Designing an antibody Fv against a DUF3489 domain-containing protein

Our target was a DUF3489 domain-containing protein from Hyphomicrobiales, possibly a single domain of a larger protein. The site took in a helix, the loop following it and a neighbouring pair of strands.

The target sequence was: MAPGRGEPPVTKISKSSKNAVASTKAQKIISLLQRNAGATIAELSKATGWQAHSVRGFLSGTLKKRGFQIKSSQKEGKPRRYVIAGGDQ

The starting Fv was: VH: EVQLVESGAEVKKPGSSVKVSCMASGGSFSNSAFSWVRQAPGQGLEWMGGIILKFGLANYAQKFQGRVTITADASTSTVYMELSSLRSEDTAVYYCARDISVDDDDYGNDAMDVWGQGTTVTVSS VL: QSALTQPASLSGSPGQSITISCSGSSSNIGFGDYVSWYQQHPGKAPKLIIYDVSKRSSGVSDRLSGSKSGTTASLTISGLQAEDEADYYCSSRTSGGKAVFGGGTKLTVL

The predicted pose of the binder on its target:
């Protein structure tokens, strides 16, 4: 028996619904970090509703694993701003 | 008021390189980002790449990856674009443009709000 | 082939409204709110008219407005005037942190 007849096609819609919610917040972080101005951890927390440690973990773990280059800059007396380039594409 | 003045027209042979300069006056150079955009005769605009000076970050369109290099010299407030291995298809007007500043402003990011006059590069044998 | 699709040409009469479409994908227009529009008269450098989807650049008439829905952005010019005759380009950032332009639309005012 060919195995392909017994396997229903995996629909992207059902898995995509759950991944789309997590992917939407992840996509929002990525889109803010790809601006020339970048973003602070506080700005990313506010935009996603994530706690700061979750945002930091996403930057240091998930984005690096996906191949993004992460750069940052800080003016004296101002929060550090982060920017990314490269990645999935 | 920010102004961008590009270097003069160039005629190049196939296989050579060209380096176009873009001098910025007015505004804050180090807080700026710049893009290079070209336009072949009778054709549309094509983004080649850009540089965010504050972060020292350059990014290039896939089509030009490996042939284009964008650099800056803060002491002269000048951005450069170098395109190597030139072909006749590289004949175009090359524009530099300032992207919106990286600090808080109303322009948003990634828009090209100030443009140079363009540099014509002709590649012919 | 441009990643952002615009009609090659459009025309309208003075006083009419026209809308220029810019169709992309989830990896550009649908990725974030980074759509901009540029006007280019013959022999001139492009000029920024709209940024961040709907914000007008300084000195741009309120006859020009921008919007997007899903993966399609739109530029609307109301009350067409002869000075509006130009080439129009949309642009968007992509999920890879790069930028792309649409193929351009030649607008003729008849």
């Amino acid at each position: 028996m060919a195995p392909g007849r017994g396997e229903p096609p995996v629909t992207k819609i059902s898995k995509s619904s759950k991944n789309a919610v997590a992917s939407t917040k992840a996509q929002k972080i990525i889109s803010l970090l790809q601006r020339n101005a970048g973003a602070t951890i506080a700005e990313l927390s506010k935009a996603t509703g994530w706690q700061a440690h979750s945002v930091r973990g996403f930057l240091s773990g998930t984005l690096k694993k996906r191949g993004f280059q992460i750069k940052s800059s800080q003016k004296e007396g101002k929060p550090r701003r982060y920017v990314i380039a490269g990645g999935d594409q | 008021e920010v102004q961008l003045v590009e270097s003069g027209a160039e005629v190049k042979k196939p296989g050579s390189s060209v380096k176009v300069s873009c001098m910025a006056s007015g505004g804050s150079f180090s807080n700026s980002a710049f893009s290079w955009v070209r336009q072949a005769p009778g054709q549309g605009l094509e983004w080649m790449g850009g540089i965010i000076l504050k972060f020292g970050l350059a990014n290039y369109a896939q089509k030009f990856q490996g042939r284009v290099t964008i650099t800056a010299d803060a002491s002269t407030s000048t951005v450069y674009m170098e395109l190597s291995s030139l072909r006749s298809e590289d004949t175009a007007v090359y524009y530099c443009a300032r992207d919106i500043s990286v600090d808080d402003d109303d322009y948003g990011n990634d828009a090209m709000d100030v443009w140079g006059q363009g540099t014509t590069v002709t590649v012919s044998s | 082939q441009s990643a952002l699709t615009q009609p090659a040409s459009l025309s309208g009469s003075p006083g009419q409204s026209i809308t220029i479409s810019c169709s992309g994908s989830s990896s550009n227009i649908g990725f974030g709110d980074y759509v901009s529009w540029y006007q280019q008269h013959p022999g001139k450098a492009p000029k920024l008219i709209i940024y961040d989807v709907s914000k007008r650049s300084s000195g741009v008439s309120d006859r020009l407005s921008g919007s997007k829905s899903g993966t399609t952005a739109s530029l609307t010019i109301s009350g067409l005037q002869a000075e509006d005759e130009a080439d129009y380009y949309c642009s968007s950032r992509t999920s890879g942190g790069k930028a792309v332009f649409g193929g351009g639309t030649k607008l003729t005012v008849l």

Every structure and binding effect here was a computed estimate that would need confirming by experiment. HC and LC mark the binder's heavy and light chains, and numbering runs sequentially along each chain. Each candidate was made from, and compared with, the best design so far, which I'll call the working design.

1. We began with HC Leu57Gly, which was predicted to underperform the starting design. In CDR-H2, the leucine had rested against target Val83 and Ala85. With glycine, the complex could not be modelled confidently, suggesting that this hydrophobic contact helped seat the loop.

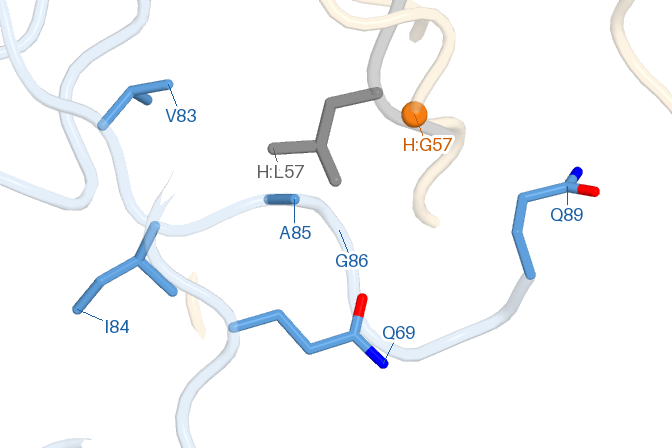
HC Leu57Gly is shown near target Val83, Ile84 and Ala85, with the old side chain gray, the new residue orange and the target's residues blue. Dashes in these pictures mark polar contacts in a single prediction; a bond that most other predictions lack is treated as absent in the text.

2. The complex bearing HC Phe55Gln was predicted to be far looser than with the working design. The ring had lain across the target's strands, touching Lys71, Ser72, Ser73, Arg81 and Val83. Glutamine gave no reliable pose, probably because a flexible polar side chain could not replace that broad aromatic surface.

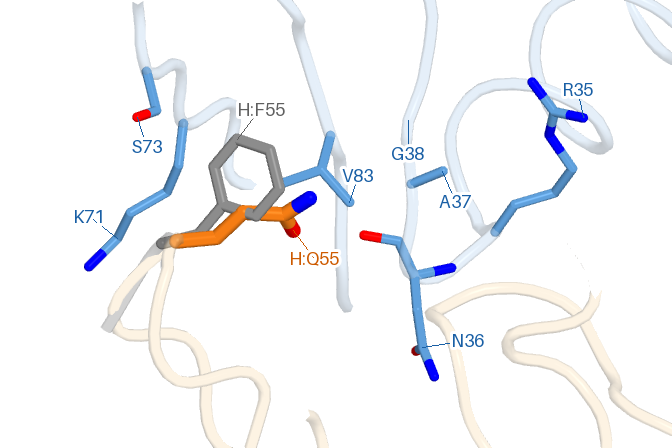
HC Phe55Gln is laid onto the earlier pose, near target Asn36, Lys71, Ser73 and Val83.

3. With HC Asp103Arg, Asn109Tyr and Asp110Thr engineered in, the target was expected to find a far looser partner. In CDR-H3, Asp103 had made no steady contact, while Asn109 and Asp110 had only grazed the target around Arg35 and Asn36. The new pose was uncertain, and those faint contacts neither explained the loss nor singled out a mutation.

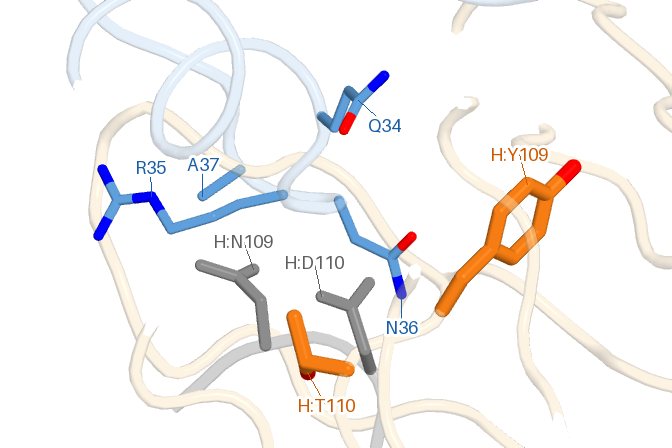
HC Asp110Thr and Asn109Tyr are laid onto the earlier pose, beside target Gln34, Arg35 and Asn36.

4. Next came HC Phe55Pro, predicted to fall far below the working design. The ring that had covered the target's strands was again gone, and no dependable pose emerged. Proline may also have strained the loop, but the missing aromatic surface would account for both this result and the glutamine one.

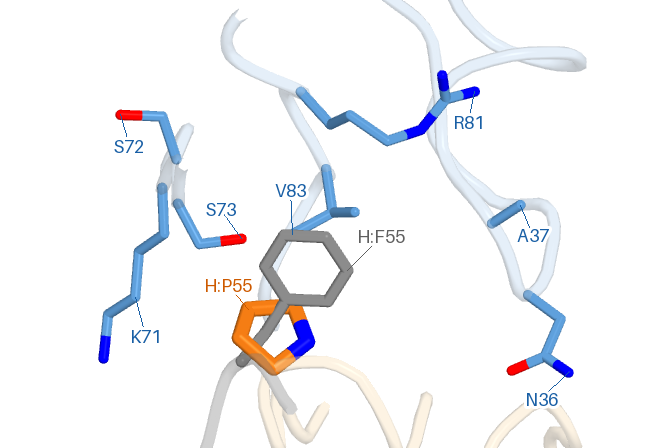
HC Phe55Pro is shown with target Lys71, Ser73, Arg81 and Val83.

5. The complex carrying HC Ile100Arg was computed to be about as tight as before. Neither side chain at this CDR-H3 position held a steady contact with the target. Elsewhere, HC Tyr107 picked up target Glu43 without evident benefit, and the starting design stayed in place.

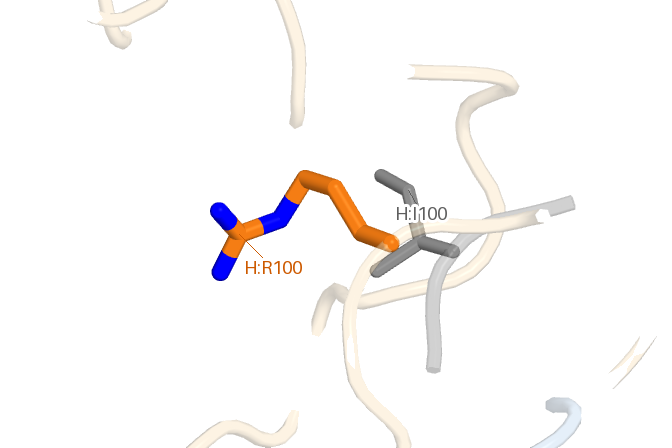
HC Ile100Arg is shown with no target residue close enough to draw.

6. Introducing LC Gly96Pro gave the target a tighter predicted partner, which became the working design. Glycine in CDR-L3 had only brushed the surface, whereas proline settled against target Gln34, Ile84 and Gly86. Its ring plausibly added nonpolar contact while steadying the loop. HC Phe55 also gained a backbone hydrogen bond to target Lys71.

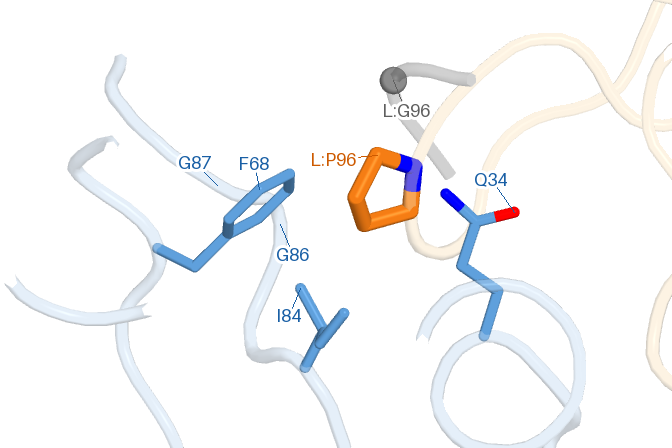
LC Gly96Pro is shown near target Gln34, Ile84 and Gly86, with the old binder laid onto the new pose.

7. At the same position, LC Pro96Ser was predicted to underperform the working design. Serine lost the packing against target Ile84 and Gly86 and scarcely reached Gln34, although LC Gly97 gained a backbone hydrogen bond there. Like glycine, serine apparently lacked the bulk or rigidity of proline.

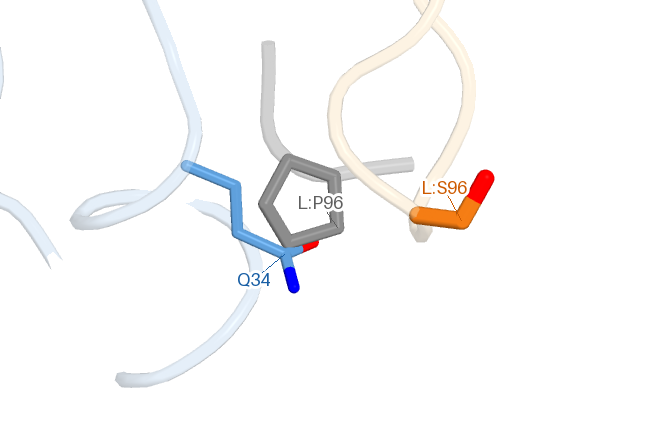
LC Pro96Ser is shown beside target Gln34, with the old binder laid onto the new pose.

8. The complex with HC Gly56Pro was modelled as looser. Glycine had hardly touched target Lys71, and proline made a backbone hydrogen bond to it. Next door, however, HC Phe55 traded its own bond to that lysine for packing and lost target Arg81. Restricting this backbone may have displaced the aromatic ring.

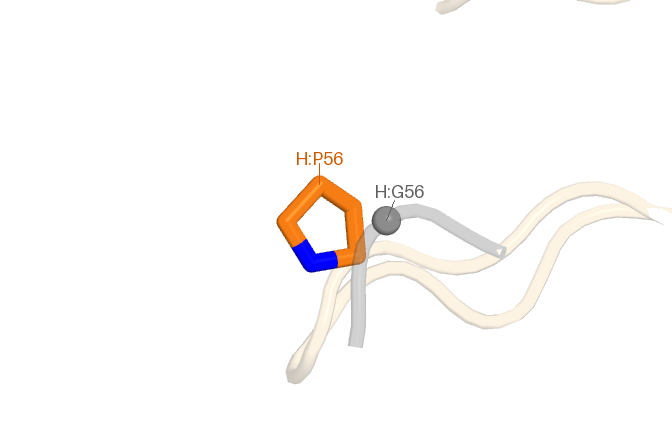
HC Gly56Pro is shown without any target residue in drawing range.

9. With HC Ile52Arg built in, the target was predicted to find a far tighter partner, and the mutation was carried forward. Arginine preserved isoleucine's packing against target Asn36 and added hydrogen bonds to the backbone of Ile84 and Ala85. Its length and hydrogen-bond donors likely let it bridge loop and strand. Elsewhere, HC Asn59 and Tyr60 engaged target Asp88, and HC Gly108 made a backbone hydrogen bond to target Arg35.

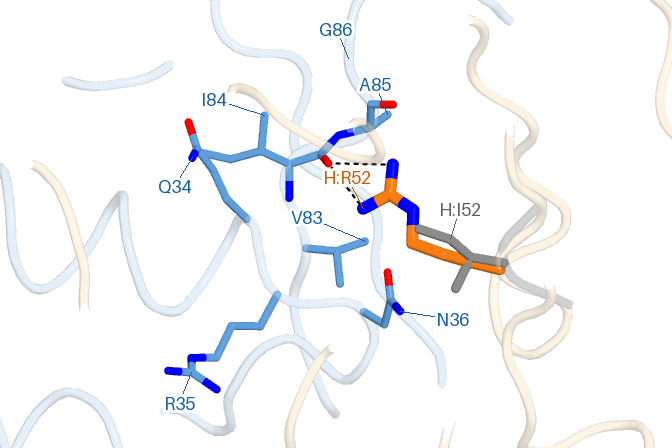
HC Ile52Arg is shown with target Asn36, Ile84 and Ala85.

10. LC Phe31Ile was predicted to trail the working design by a wide margin. This CDR-L1 phenylalanine had lain against target Gln27, Ile30 and Ser31, with a backbone hydrogen bond to Gln27. Isoleucine merely skimmed that helix, and several contacts elsewhere rearranged. In this design, the larger ring seemed to provide important support.

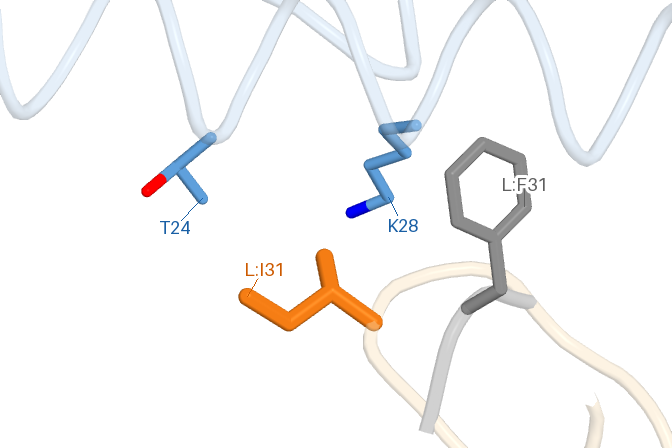
LC Phe31Ile is shown near target Thr24 and Lys28, with the old binder laid onto the new pose.

11. The complex bearing HC Asp104Lys was expected to be looser. Aspartate in CDR-H3 had formed a salt bridge with target Lys78, while lysine found no lasting contact. Reversing the charge probably cost that attraction.

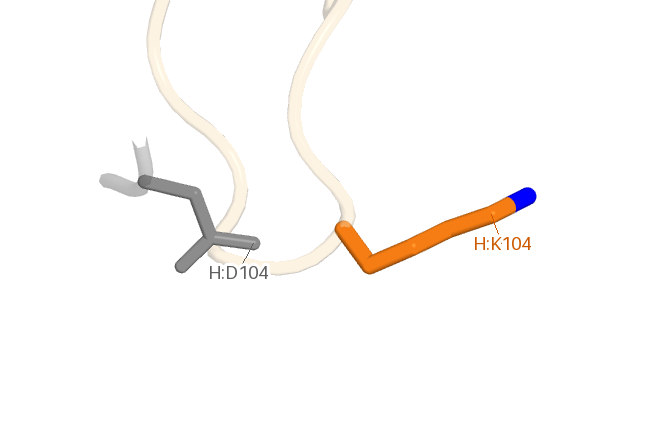
HC Asp104Lys is shown with the old binder laid onto the new pose and no target residue near enough to draw.

12. Putting in HC Ala58Thr left the target an essentially unchanged partner in the prediction, and it was not retained. Both residues only grazed target Asp88 and Gln89, so threonine's extra bulk and hydroxyl apparently had little to engage.

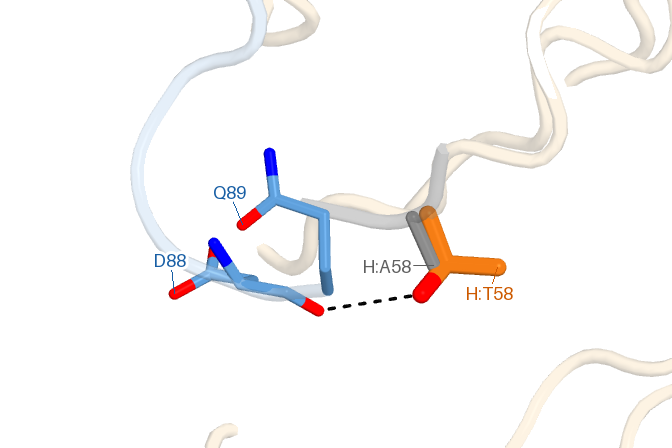
HC Ala58Thr is shown beside target Asp88 and Gln89.

13. LC Gly32Tyr was computed to underperform the working design. Where glycine in CDR-L1 had brushed target Ser31, tyrosine packed against target Gln34 and hydrogen-bonded to it and to Gln89. But the pose shifted, and HC Asn59 and Tyr60 lost target Asp88. Accommodating the ring may have cost more than the new contacts returned.

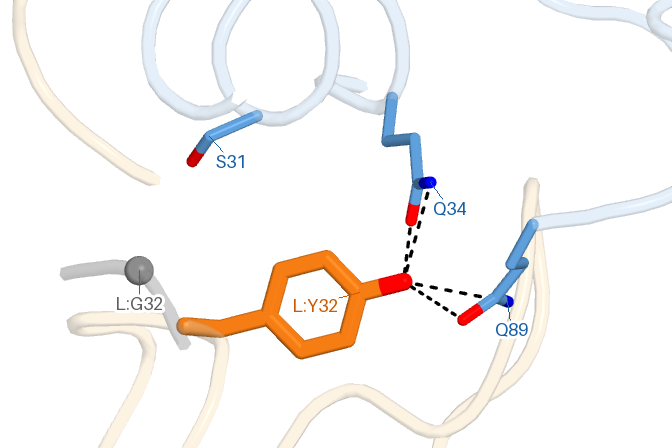
LC Gly32Tyr is shown with target Ser31, Gln34 and Gln89.

14. The complex carrying HC Leu57Ile was predicted to be looser. Both isomers touched target Lys71 and Ala85, so the local contacts did not explain the difference. Branching nearer the backbone might have nudged the loop, since HC Asn59 and Tyr60 again lost target Asp88.

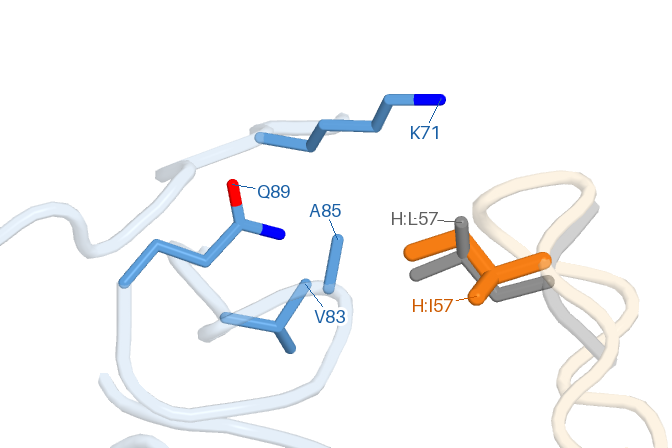
HC Leu57Ile is shown with target Lys71, Val83 and Ala85.

15. With HC Asp105Gly, the target was expected to find much the same partner. A faint contact with target Glu43 became a backbone hydrogen bond, perhaps offset by greater flexibility in CDR-H3. The working design kept its aspartate.

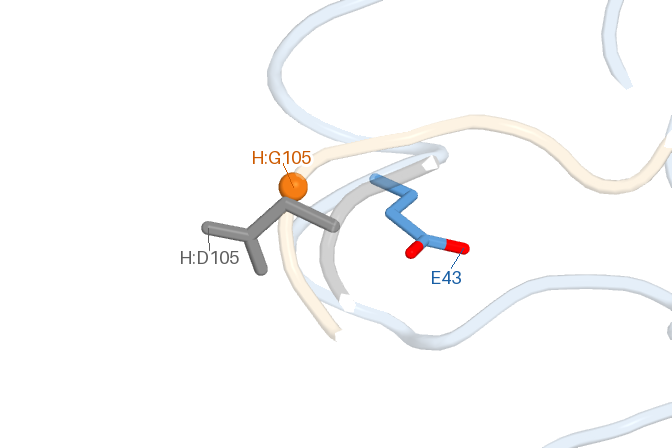
HC Asp105Gly is shown beside target Glu43.

16. The candidate combining HC Asn31Asp, HC Lys54Ile and LC Phe31Ile was predicted to outperform the working design, and replaced it. In CDR-H1, aspartate turned simple packing against target Lys75 into a salt bridge, and HC Ser30 gained a hydrogen bond to the same lysine. HC Ile54 kept the backbone hydrogen bond to target Ser73 and added packing against Ala37 and Arg81. Both heavy-chain mutations plausibly suited this positively charged patch. Meanwhile, LC Ile31 lost steady contact with the helix, the pose shifted, and HC Phe55 reached target Gly38 and Tyr82. The shifted binder may have depended less on CDR-L1, but no single mutation could be credited.

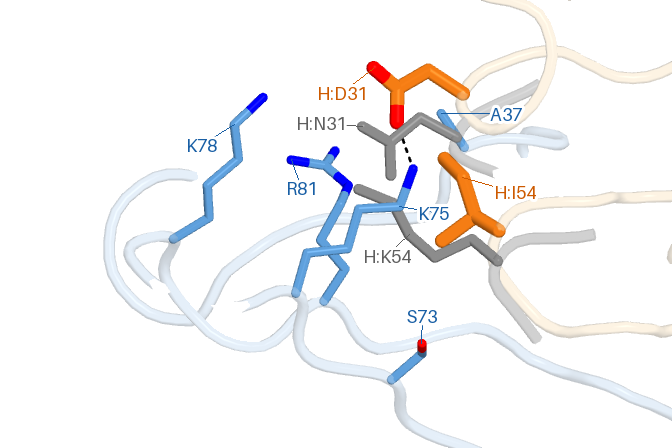
HC Lys54Ile and Asn31Asp are shown with target Ala37, Ser73, Lys75 and Arg81.

17. The complex with HC Ser101Asn was modelled as about equally tight, so serine stayed. Asparagine in CDR-H3 leaned on target Arg35, which serine had scarcely reached, and HC Asp31 gained a salt bridge with target Lys78. HC Asp106 lost target Ala47, however, and the changes may have cancelled.

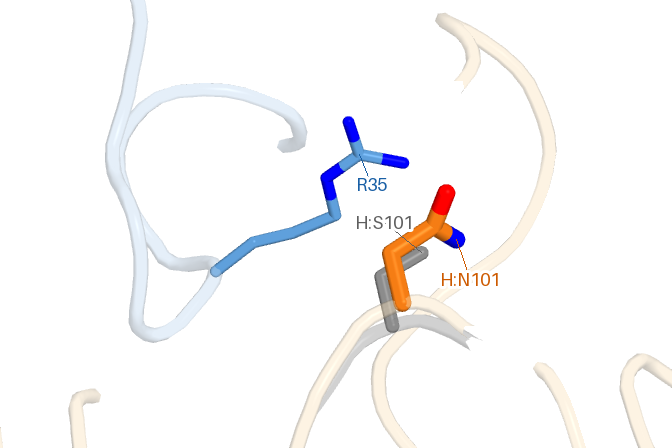
HC Ser101Asn is shown beside target Arg35.

The best design overall was candidate 16, carrying HC Asn31Asp, Ile52Arg and Lys54Ile with LC Phe31Ile and Gly96Pro. It was predicted to bind far better than the start, with a confidently modelled interface.

Its sequence was: VH: EVQLVESGAEVKKPGSSVKVSCMASGGSFSDSAFSWVRQAPGQGLEWMGGIRLIFGLANYAQKFQGRVTITADASTSTVYMELSSLRSEDTAVYYCARDISVDDDDYGNDAMDVWGQGTTVTVSS VL: QSALTQPASLSGSPGQSITISCSGSSSNIGIGDYVSWYQQHPGKAPKLIIYDVSKRSSGVSDRLSGSKSGTTASLTISGLQAEDEADYYCSSRTSPGKAVFGGGTKLTVL

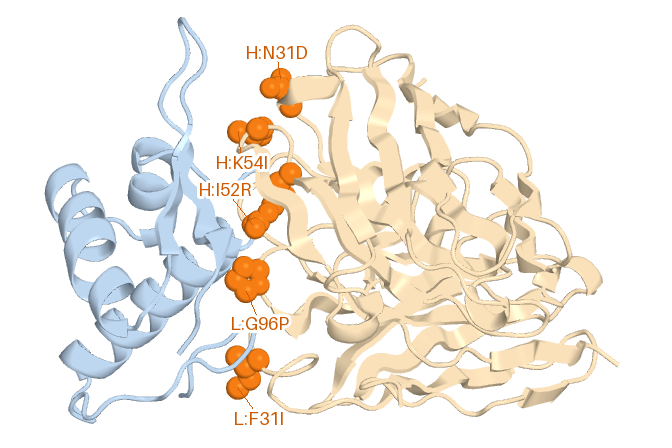
The whole final complex is shown with the target pale blue, the binder pale orange and the side chains that differ from the start as orange spheres.

So what did this target want? The predictions favored an interface centred on CDR-H2: an aromatic ring at HC 55 across the target's strands, leucine at HC 57 beside it, and arginine at HC 52 reaching from target Asn36 to the backbone of Ile84. They also favored proline at LC 96, against that same isoleucine. An acid at HC 31 and a hydrophobic residue at HC 54 appeared to suit target Lys75 and Arg81, though these were tested only in combination. CDR-H3 completed the interface along target Lys28, Arg35 and Asn36, largely through backbone hydrogen bonds.

The predictions disfavored losing the ring at HC 55, proline at HC 56, glycine or isoleucine at HC 57, lysine at HC 104, tyrosine at LC 32, and the joint change at HC 103, 109 and 110. Replacing LC Phe31 with isoleucine was very costly alone and was tolerated only alongside the mutations at HC 31 and 54, so its value had to be judged with the rest of the interface.